The target is the THUMP domain of ribosomal RNA large subunit methyltransferase K/L from Pseudomonas savastanoi pv. phaseolicola.

Target sequence: TAYRLCLWSRLANRVLLVLKRFPMKDAEDLYHGVLDVEWQDHLESDGTIAVEFSGHGSGIDNTHFGALKVKDAIVDKLRTPDGERPSVDKINPDLRVHLRLDRGEAILSLDL

Starting antibody Fv, numbered sequentially along each chain: VH: QVQLVQSGAEVKKPGSSVKVSCKASGYTFTNYYINWVRQAPGQGLEWMGRVMSIIGKTDYAEKFKKRVTITADKSTSTAYMELSSLRSEDTAVYYCARSLGPRGRFDYWGQGTLVTVSS VL: EIVLTQSPDFQSVTPKEKVTITCSANSAVNRMYWYQQKPDQSPKLWVHGRGILASGVPSRFSGSGSGTDFTLTINSLEAEDAATYYCHHSSNSSSTFGGGTKVEIK

This is the structural model for those sequences.
């Protein structure tokens, strides 16, 4: 919440809002780095998400596994006492989340 | 505590315009849309449109598209709805309500602004 | 464009009896919100999009349904539940409400 940037990518025709950059050595670092974001500012607990993970390293060489870790952190942050939680919609989500792993640094963004 | 506080009641003549304000407090204004919903006497709720507070993007209901303008002023955390070419059928209570995204629930509502259109 | 058809328009119900309100969409939706509105008051969020009750809503209320057909149920009507109830769906470009169901105590 302290820092946001908008980035243009002509190759992807994307506008990305960077939420956080953090170092990570493994999947636990990824999970906690994502968990610390105030997801309630971006998504309601009955909303839907899609997560894209790109890059490799830091013990993550399967982008599907990386994407699931990011999703797990978001869901765990937003789970209510009544059991309400976000669900995945890869086609038409409320929020598209991108995690890019580059030389041991995670760059967490929203795809606007 | 989240609040949406609207401007006071107005009486207008047919053919004129009205601009209703909705001042937000208690939350980060730019994280939310402000929706406008009206309710004619004895009738149901009717969505008019909304504005994405951070960039000013709007969506309007087709019925109102040619007559409504919805704006947001980030510096004052205030949204506005202006309805032009008023008719007697526009007599209603006008509400603002916030939603986190375009598909989100309306969790907080303003108190309503009665607009009466009469000769 | 999603159109929501609410039924019935009006119910007068004996205290402690069950109230059933339906909301039908003209095409499938994955979330339906419900609001309670009392006379001279703003609407209040009552049921979240997949049927979980909003904070402070009594457990005698329940929201259910999927696809095109959604239901708000009050399993034992209390006097304070007399109000008008609206279903609501919101999409990327538009938002729509059902016509409302007024519930009164008989």
């Amino acid at each position: 919440t302290a820092y946001r940037l908008c980035l243009w990518s002509r190759l992807a025709n994307r506008v990305l809002l960077v939420l956080k950059r953090f170092p990570m050595k493994d999947a636990e670092d990824l999970y906690h780095g994502v968990l610390d974001v105030e997801w309630q500012d971006h998504l309601e607990s009955d909303g839907t998400i899609a997560v894209e993970f790109s890059g490799h390293g830091s013990g993550i060489d399967n982008t599907h596994f990386g994407a699931l870790k990011v999703k797990d952190a978001i869901v765990d942050k937003l789970r209510t006492p009544d059991g309400e939680r976000p669900s995945v919609d890869k086609i038409n989500p409320d929020l598209r989340v991108h995690l890019r792993l580059d030389r041991g640094e995670a760059i967490l963004s929203l795809d606007l | 505590q989240v609040q949406l506080v609207q401007s006071g009641a107005e009486v207008k003549k047919p053919g004129s315009s009205v601009k209703v304000s909705c001042k937000a407090s208690g939350y980060t204004f730019t994280n939310y849309y402000i929706n406008w919903v009206r309710q004619a006497p004895g009738q149901g709720l009717e969505w008019m449109g909304r504005v994405m507070s951070i960039i000013g993007k709007t969506d309007y209901a087709e019925k109102f598209k040619k007559r409504v303008t919805i704006t947001a002023d980030k510096s004052t955390s205030t949204a506005y709805m202006e309805l032009s070419s008023l008719r007697s059928e526009d007599t209603a209570v006008y509400y603002c309500a916030r939603s986190l995204g375009p598909r989100g629930r309306f969790d907080y509502w303003g108190q309503g602004t009665l607009v009466t259109v009469s000769s | 464009e999603i159109v929501l058809t609410q039924s019935p328009d009006f119910q007068s119900v004996t205290p402690k009896e069950k109230v059933t309100i339906t909301c039908s969409a003209n095409s499938a939706v994955n979330r339906m919100y419900w609001y309670q509105q009392k006379p001279d008051q703003s609407p209040k969020l009552w049921v979240h999009g997949r049927g979980i009750l909003a904070s402070g809503v009594p457990s005698r209320f329940s929201g259910s349904g999927s696809g095109t057909d959604f239901t708000l149920t009050i399993n034992s009507l209390e006097a304070e539940d007399a109000a008008t109830y609206y279903c609501h769906h919101s999409s990327n470009s538009s938002s729509t409400f059902g016509g409302g169901t007024k519930v009164e105590i008989k």

All structures here are modeled rather than measured, so read every effect on binding as a prediction.

The first mutant is heavy L100R, in CDR-H3, where the leucine rests against target D41, H42, L43 and E44 at the end of a helix. Due to this replacement, the predicted interaction is severely undermined, and the starting design remains the parent. The model cannot place the mutant reliably, so there are no new contacts to read. Arginine might seem a natural partner for the nearby acids, but the site probably suits a compact nonpolar side chain better than a long, charged one.

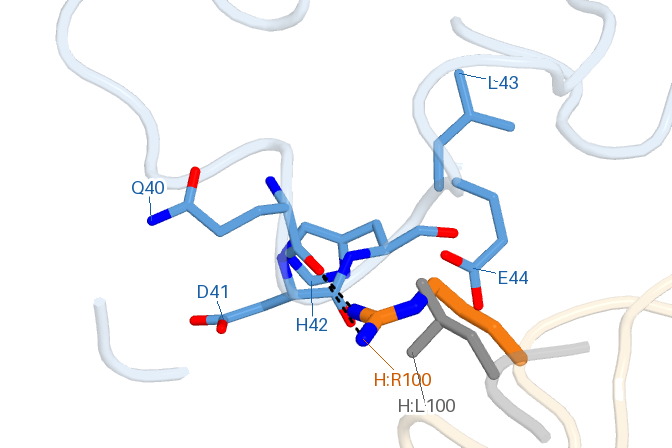
Heavy L100R is shown beside target Q40 to E44, with the old side chain in gray, the new one in orange and target residues in blue. Throughout, dashed lines are the polar contacts of just the one model drawn; the text counts only contacts that most of the models share.

The next mutant combines heavy M52K + light I52Y + light N92S. Heavy M52 in CDR-H2 has no consistent contact with the target, light I52 in CDR-L2 leans on target E84, and light N92 in CDR-L3 only grazes target N92. Per the model, binding moves sharply upward, and this mutant becomes the parent. Light Y52 covers target D82, G83 and E84, while neither heavy K52 nor light S92 holds a contact. Heavy R105 settles against target D46 but gives up its salt bridge to target E84. The broad ring lying along the target loop is the likeliest source of the gain, although the replacements are not tested separately.

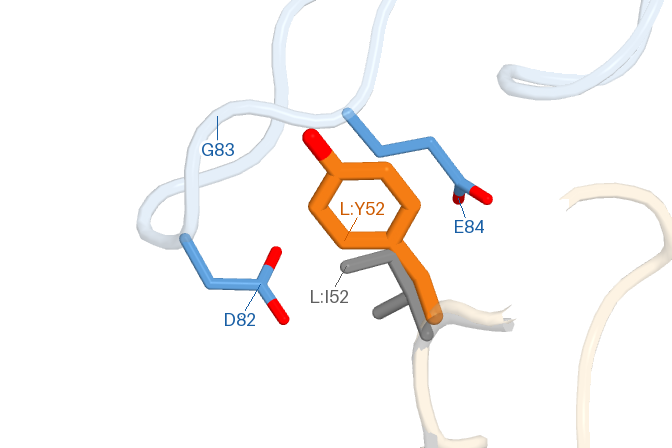
Light I52Y is shown with target D82, G83 and E84.

Heavy L100N puts a small amide in place of the leucine that lies along target D41 to E44. With the parent as the baseline, it greatly lowers predicted affinity and is dropped. The asparagine hydrogen-bonds to the backbone of target Q40 and L43 and still touches E44, but the antibody shifts. Heavy N31 engages target D41 and H42, while heavy R105 loses its salt bridge to target D46 and heavy R103 its bond to the target P93 backbone. The new polar contacts apparently cannot replace the leucine's nonpolar fit, which may hold the rest of CDR-H3 in register.

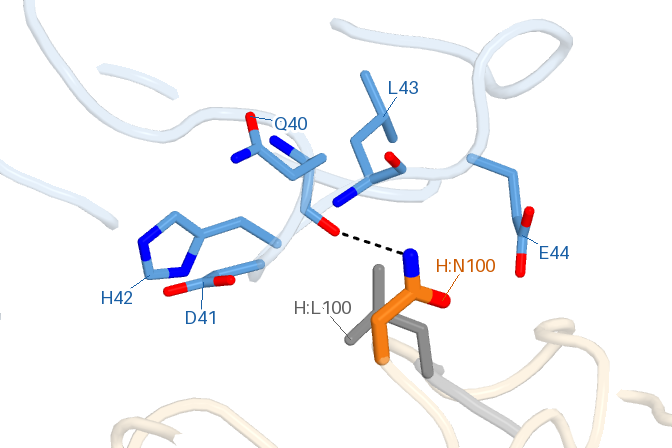
Heavy L100N is shown with target Q40 to E44.

Light Y52R exchanges the ring covering target D82, G83 and E84 for a positive side chain. As for this mutant, the binder is predicted to end up binding worse, so the tyrosine stays. The arginine forms a salt bridge with target E84 but no longer covers D82 and G83, and light H48 loses its hydrogen bond to target E84. Heavy I54 and I55 pick up contacts with target L112. Broad coverage of this loop seems to be worth more than an added charge pair.

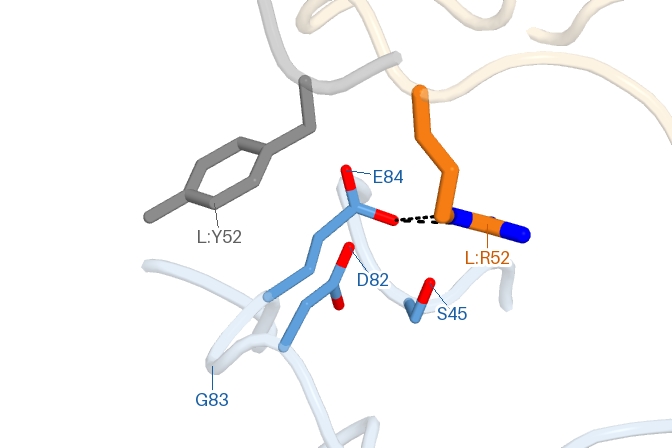
Light Y52R is shown with target S45, D82, G83 and E84.

Heavy R103K + heavy G104R + light G49L alters both CDR-H3 and CDR-L2. In the parent, heavy R103 pairs with target D94 and hydrogen-bonds to the backbone of target N92 and P93. Heavy G104 just brushes target E44, and the backbone of light G49 bonds to target D46. Due to these replacements, the modeled interaction is badly undermined, and the parent stands. No dependable binding mode emerges. Lysine keeps the charge but lacks arginine's spread of hydrogen-bond donors, and bulky side chains at the glycines could crowd the interface. Any of these could be responsible.

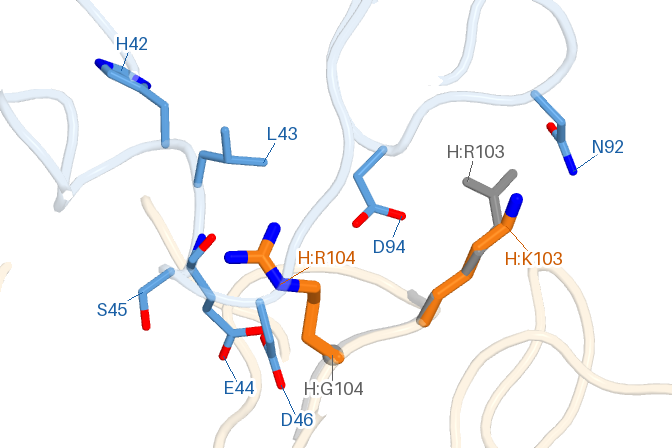
Heavy R103K + heavy G104R is overlaid on the parent's pose, near target H42 to D46, N92 and D94.

Heavy G104V changes only the CDR-H3 glycine that skims target E44. Per the model, binding relative to the parent moves steeply downward, and the glycine is kept. The mutant's position on the target is uncertain, and the glycine's faint contact does not explain so large a loss. The loop may need a backbone conformation that glycine adopts easily, or there may be no room for a branched side chain.

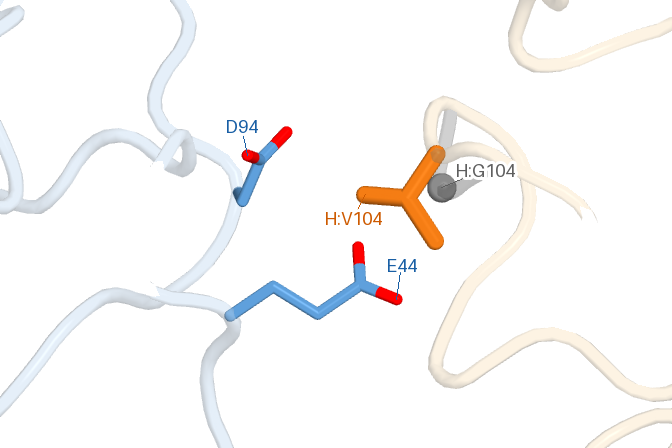
Heavy G104V is overlaid on the parent's pose, near target E44 and D94.

In heavy N31L + heavy L100Q + light H48M, the first replacement removes a CDR-H1 asparagine at the fringe of target D41, and the second removes the leucine against target D41 to E44. The third removes a framework histidine that touches and hydrogen-bonds to target E84. With the parent as the baseline, the combination lowers predicted affinity by a wide margin and is discarded. The model finds no trustworthy arrangement of the complex. Another polar residue at heavy 100 fits the earlier losses there, but methionine also cannot reproduce the histidine's hydrogen bond, so the cause remains open.

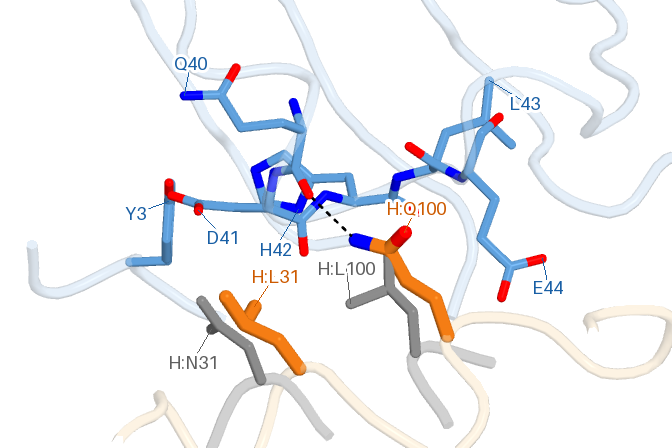
Heavy L100Q + heavy N31L is shown with target Y3 and Q40 to E44.

Light Y33F + light G49Q + light Y52F removes two hydroxyls and gives a glycine a side chain. Light Y33 in CDR-L1 has only a glancing contact with target D46, light G49 bonds to that aspartate through its backbone, and light Y52 covers target D82 to E84. As for this set, the binder is expected to end up binding much worse, and the parent is unchanged. Both phenylalanines keep the contacts of the tyrosines. Light Q49 presses against target D46 and bonds to its backbone, while the original bond from the light backbone disappears and light R50 no longer rests on that aspartate. Crowding around target D46 is a plausible cause, though the missing hydroxyls may also matter.

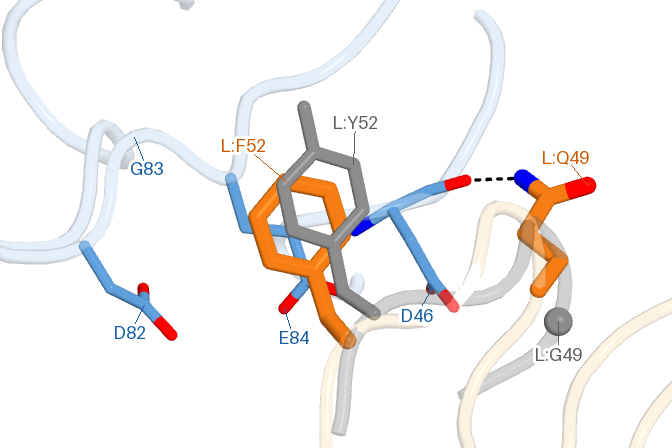
Light Y52F + light G49Q is shown with target D46, D82, G83 and E84.

Heavy G101T adds a small, branched, hydroxyl-bearing side chain at a CDR-H3 position that has no lasting target contact. Due to this replacement, the predicted interaction is reinforced, and the mutant becomes the parent. The threonine nestles against target L43, E44 and D94, and hydrogen-bonds to E44 through both its backbone and its side chain. The backbone of heavy L100 now bonds to target E44 too, and heavy R105 bonds to target S45. Heavy D107 is no longer close to the like charge of target E44, although light R50 loses a bond to the target R85 backbone. Threonine appears to fill an unused space and draw the loop into a better hydrogen-bond network.

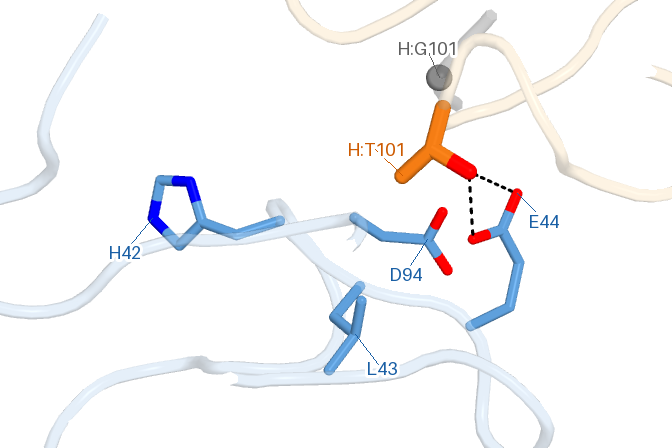
Heavy G101T is shown with target H42, L43, E44 and D94.

Light R50E reverses the charge of a CDR-L2 residue that hydrogen-bonds to target S87 and to the backbone of target D46. Per the model, binding moves far downward from the parent, which keeps its arginine. The glutamate makes no sustained contact, heavy R105 loses its bond to target S45, and light H48 no longer lies against target E84. Glutamate cannot donate the arginine's hydrogen bonds, and this acidic surface probably repels it as well.

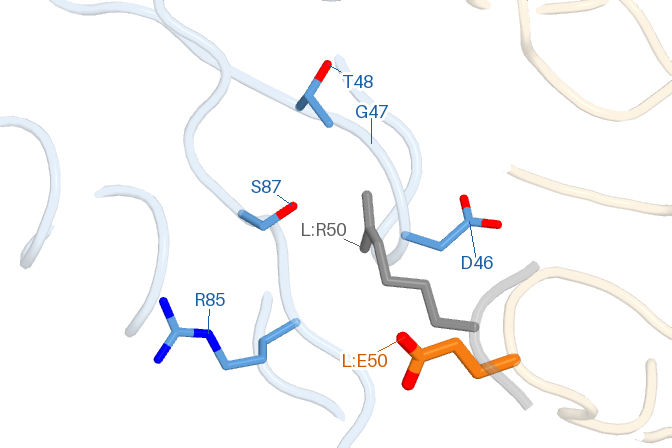
Light R50E is shown with target D46, G47, T48, R85 and S87.

Heavy L100W + light G49V + light Y52F uses nonpolar residues throughout. It replaces the leucine along target D41 to E44, the glycine bonded to target D46 and the tyrosine over target D82 to E84. With the parent as the baseline, it sharply lowers computed affinity and is not carried forward. The model does not settle on a binding mode. Tryptophan may be too large for the leucine's site, or valine may crowd target D46, but the effects cannot be separated.

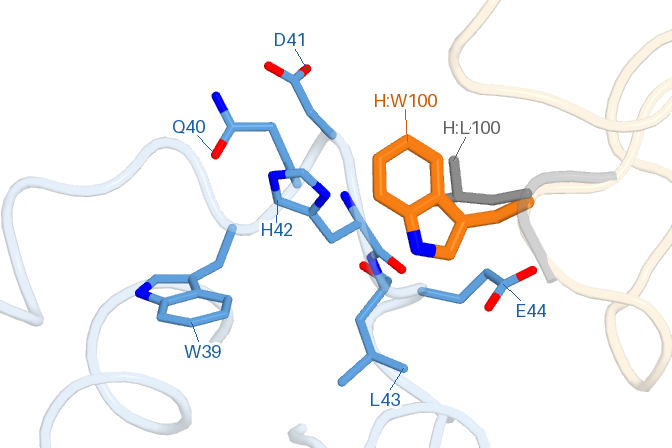
Heavy L100W is overlaid on the parent's pose, near target W39 to E44.

Heavy R103I replaces the arginine that lies against target N92, bonds to the backbone of P93 and forms a salt bridge with D94. As for this replacement, the binder is predicted to end up binding far worse, so the arginine remains. No reliable complex is obtained. Isoleucine offers neither a charge nor a side-chain hydrogen-bond donor, which suggests that this target loop needs a polar partner.

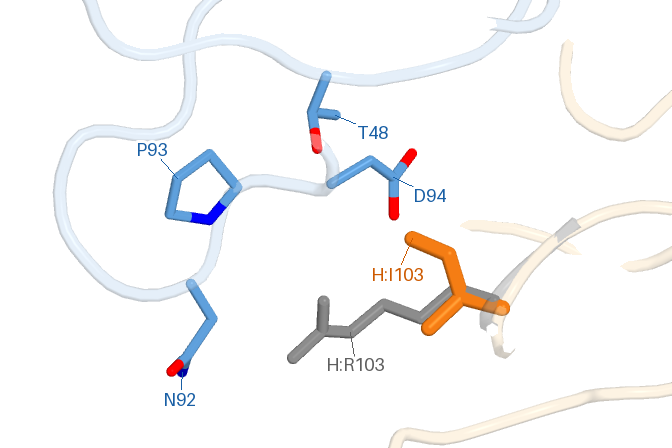
Heavy R103I is overlaid on the parent's pose, near target T48, N92, P93 and D94.

Heavy S53T + heavy T101G + light R50H changes a CDR-H2 serine with no regular target contact and removes the threonine set against target L43, E44 and D94. It also replaces the arginine bonded to target D46 and S87. Due to these changes, the modeled interaction is heavily undermined, and the mutant is set aside. Heavy T53 and G101 make no stable contacts, and light H50 touches target D46 without the arginine's hydrogen bonds. The bonds from heavy L100 to target E44 and from heavy R105 to target S45, which arrived with the threonine, are gone. Undoing heavy G101T probably accounts for part of the loss, and the shorter, mostly neutral histidine may add to it.

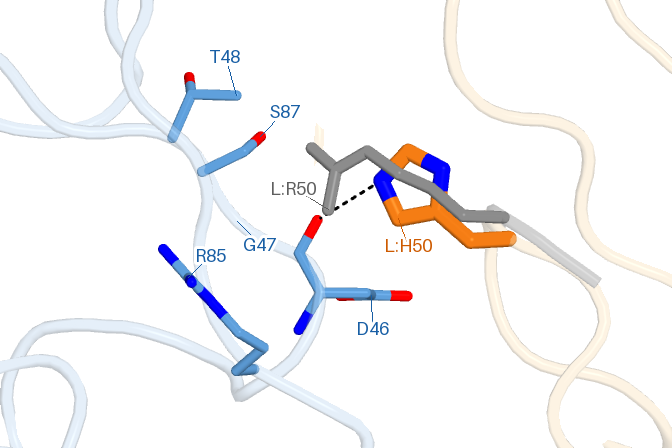
Light R50H is shown with target D46, G47, T48, R85 and S87.

Heavy L100V + heavy T101P + heavy G104D reworks CDR-H3 around target E44. The leucine and threonine both lie against that glutamate and hydrogen-bond to it, while the glycine only just reaches it. Per the model, binding moves strongly downward, and the parent is retained. The mutant cannot be positioned with confidence. Each change has a possible cost: valine has less reach than leucine, proline lacks both a backbone NH and a hydroxyl, and aspartate brings a negative charge near target E44.

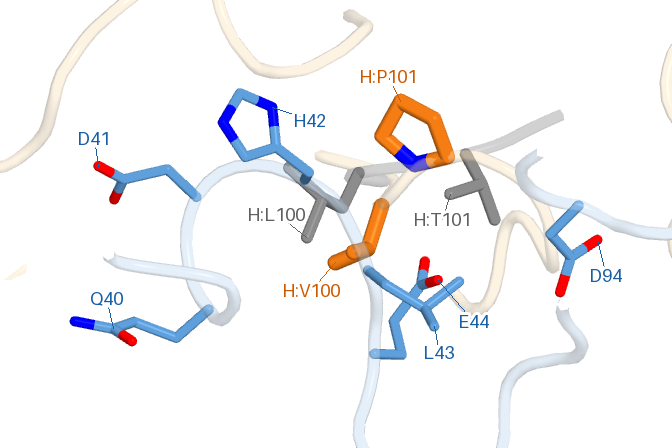
Heavy L100V + heavy T101P is overlaid on the parent's pose, near target Q40 to E44 and D94.

Heavy T101N + heavy R103N + light G49S introduces small polar residues. They replace the threonine bonded to target E44, the arginine paired with target D94 and the glycine bonded to target D46. With the parent as the baseline, the combination lowers predicted affinity and is not adopted. Heavy N101 bonds to the backbone of target H42 and E44, and heavy N103 bonds to target D94 and the target N92 backbone. Light S49 keeps the backbone bond to target D46 and adds one from its hydroxyl. However, heavy R103's salt bridge is gone, as are the bonds from heavy L100 to target E44 and from heavy R105 to target S45. The neutral hydrogen bonds seem to compensate only in part, and no single replacement can be blamed.

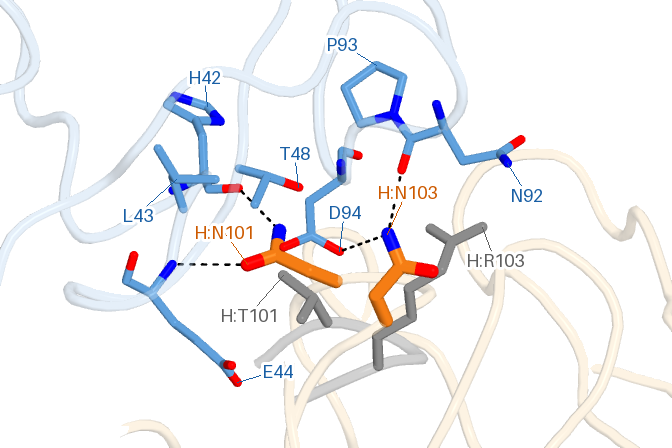
Heavy T101N + heavy R103N is shown with target H42, L43, E44, T48, N92, P93 and D94.

The best design overall carries heavy M52K + heavy G101T + light I52Y + light N92S. It is predicted to bind far better than the starting antibody, and its interface is modeled with confidence.

Final sequence: VH: QVQLVQSGAEVKKPGSSVKVSCKASGYTFTNYYINWVRQAPGQGLEWMGRVKSIIGKTDYAEKFKKRVTITADKSTSTAYMELSSLRSEDTAVYYCARSLTPRGRFDYWGQGTLVTVSS VL: EIVLTQSPDFQSVTPKEKVTITCSANSAVNRMYWYQQKPDQSPKLWVHGRGYLASGVPSRFSGSGSGTDFTLTINSLEAEDAATYYCHHSSSSSSTFGGGTKVEIK

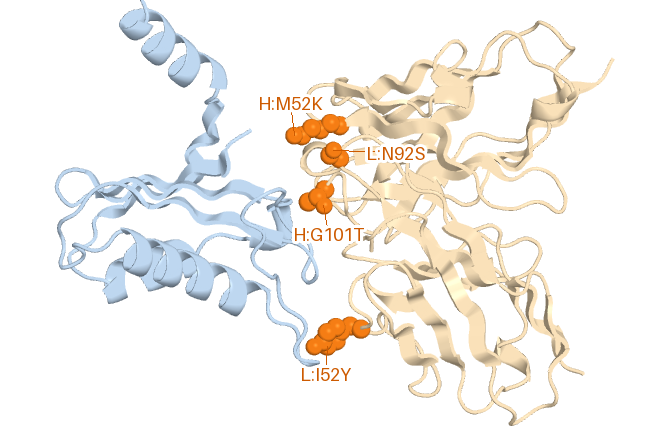
The whole final complex is shown with the target in pale blue, the binder in pale orange and the side chains that differ from the start as orange spheres.

The predictions favor a binder that meets this acidic, loop-rich surface with well-placed positive charges and a few closely fitting neutral residues. CDR-H3 supplies the center of the interface. Heavy 100 does best as a medium-sized nonpolar leucine against target D41 to E44, and heavy 101 as a threonine that fills the space beside target L43 and D94 while bonding to E44. Arginine is favored at heavy 103, facing target D94, and glycine at heavy 104. Heavy R105 forms salt bridges with target D46 and E84, and light R31 with target D94, though neither arginine is varied here.

On the light chain, the models favor arginine at 50, donating hydrogen bonds to target S87 and the D46 backbone, and a tyrosine ring at 52 over target D82 to E84. Light H48 beside target E84 and light G49 beside target D46 also look worth keeping, although they are changed only in combinations.

The predictions argue against a polar or charged residue at heavy 100, added bulk at heavy 104, a nonpolar residue at heavy 103 and an acid at light 50. They also discourage adding positive charge simply because the target is acidic, since arginine fares worse than leucine at heavy 100 and worse than tyrosine at light 52.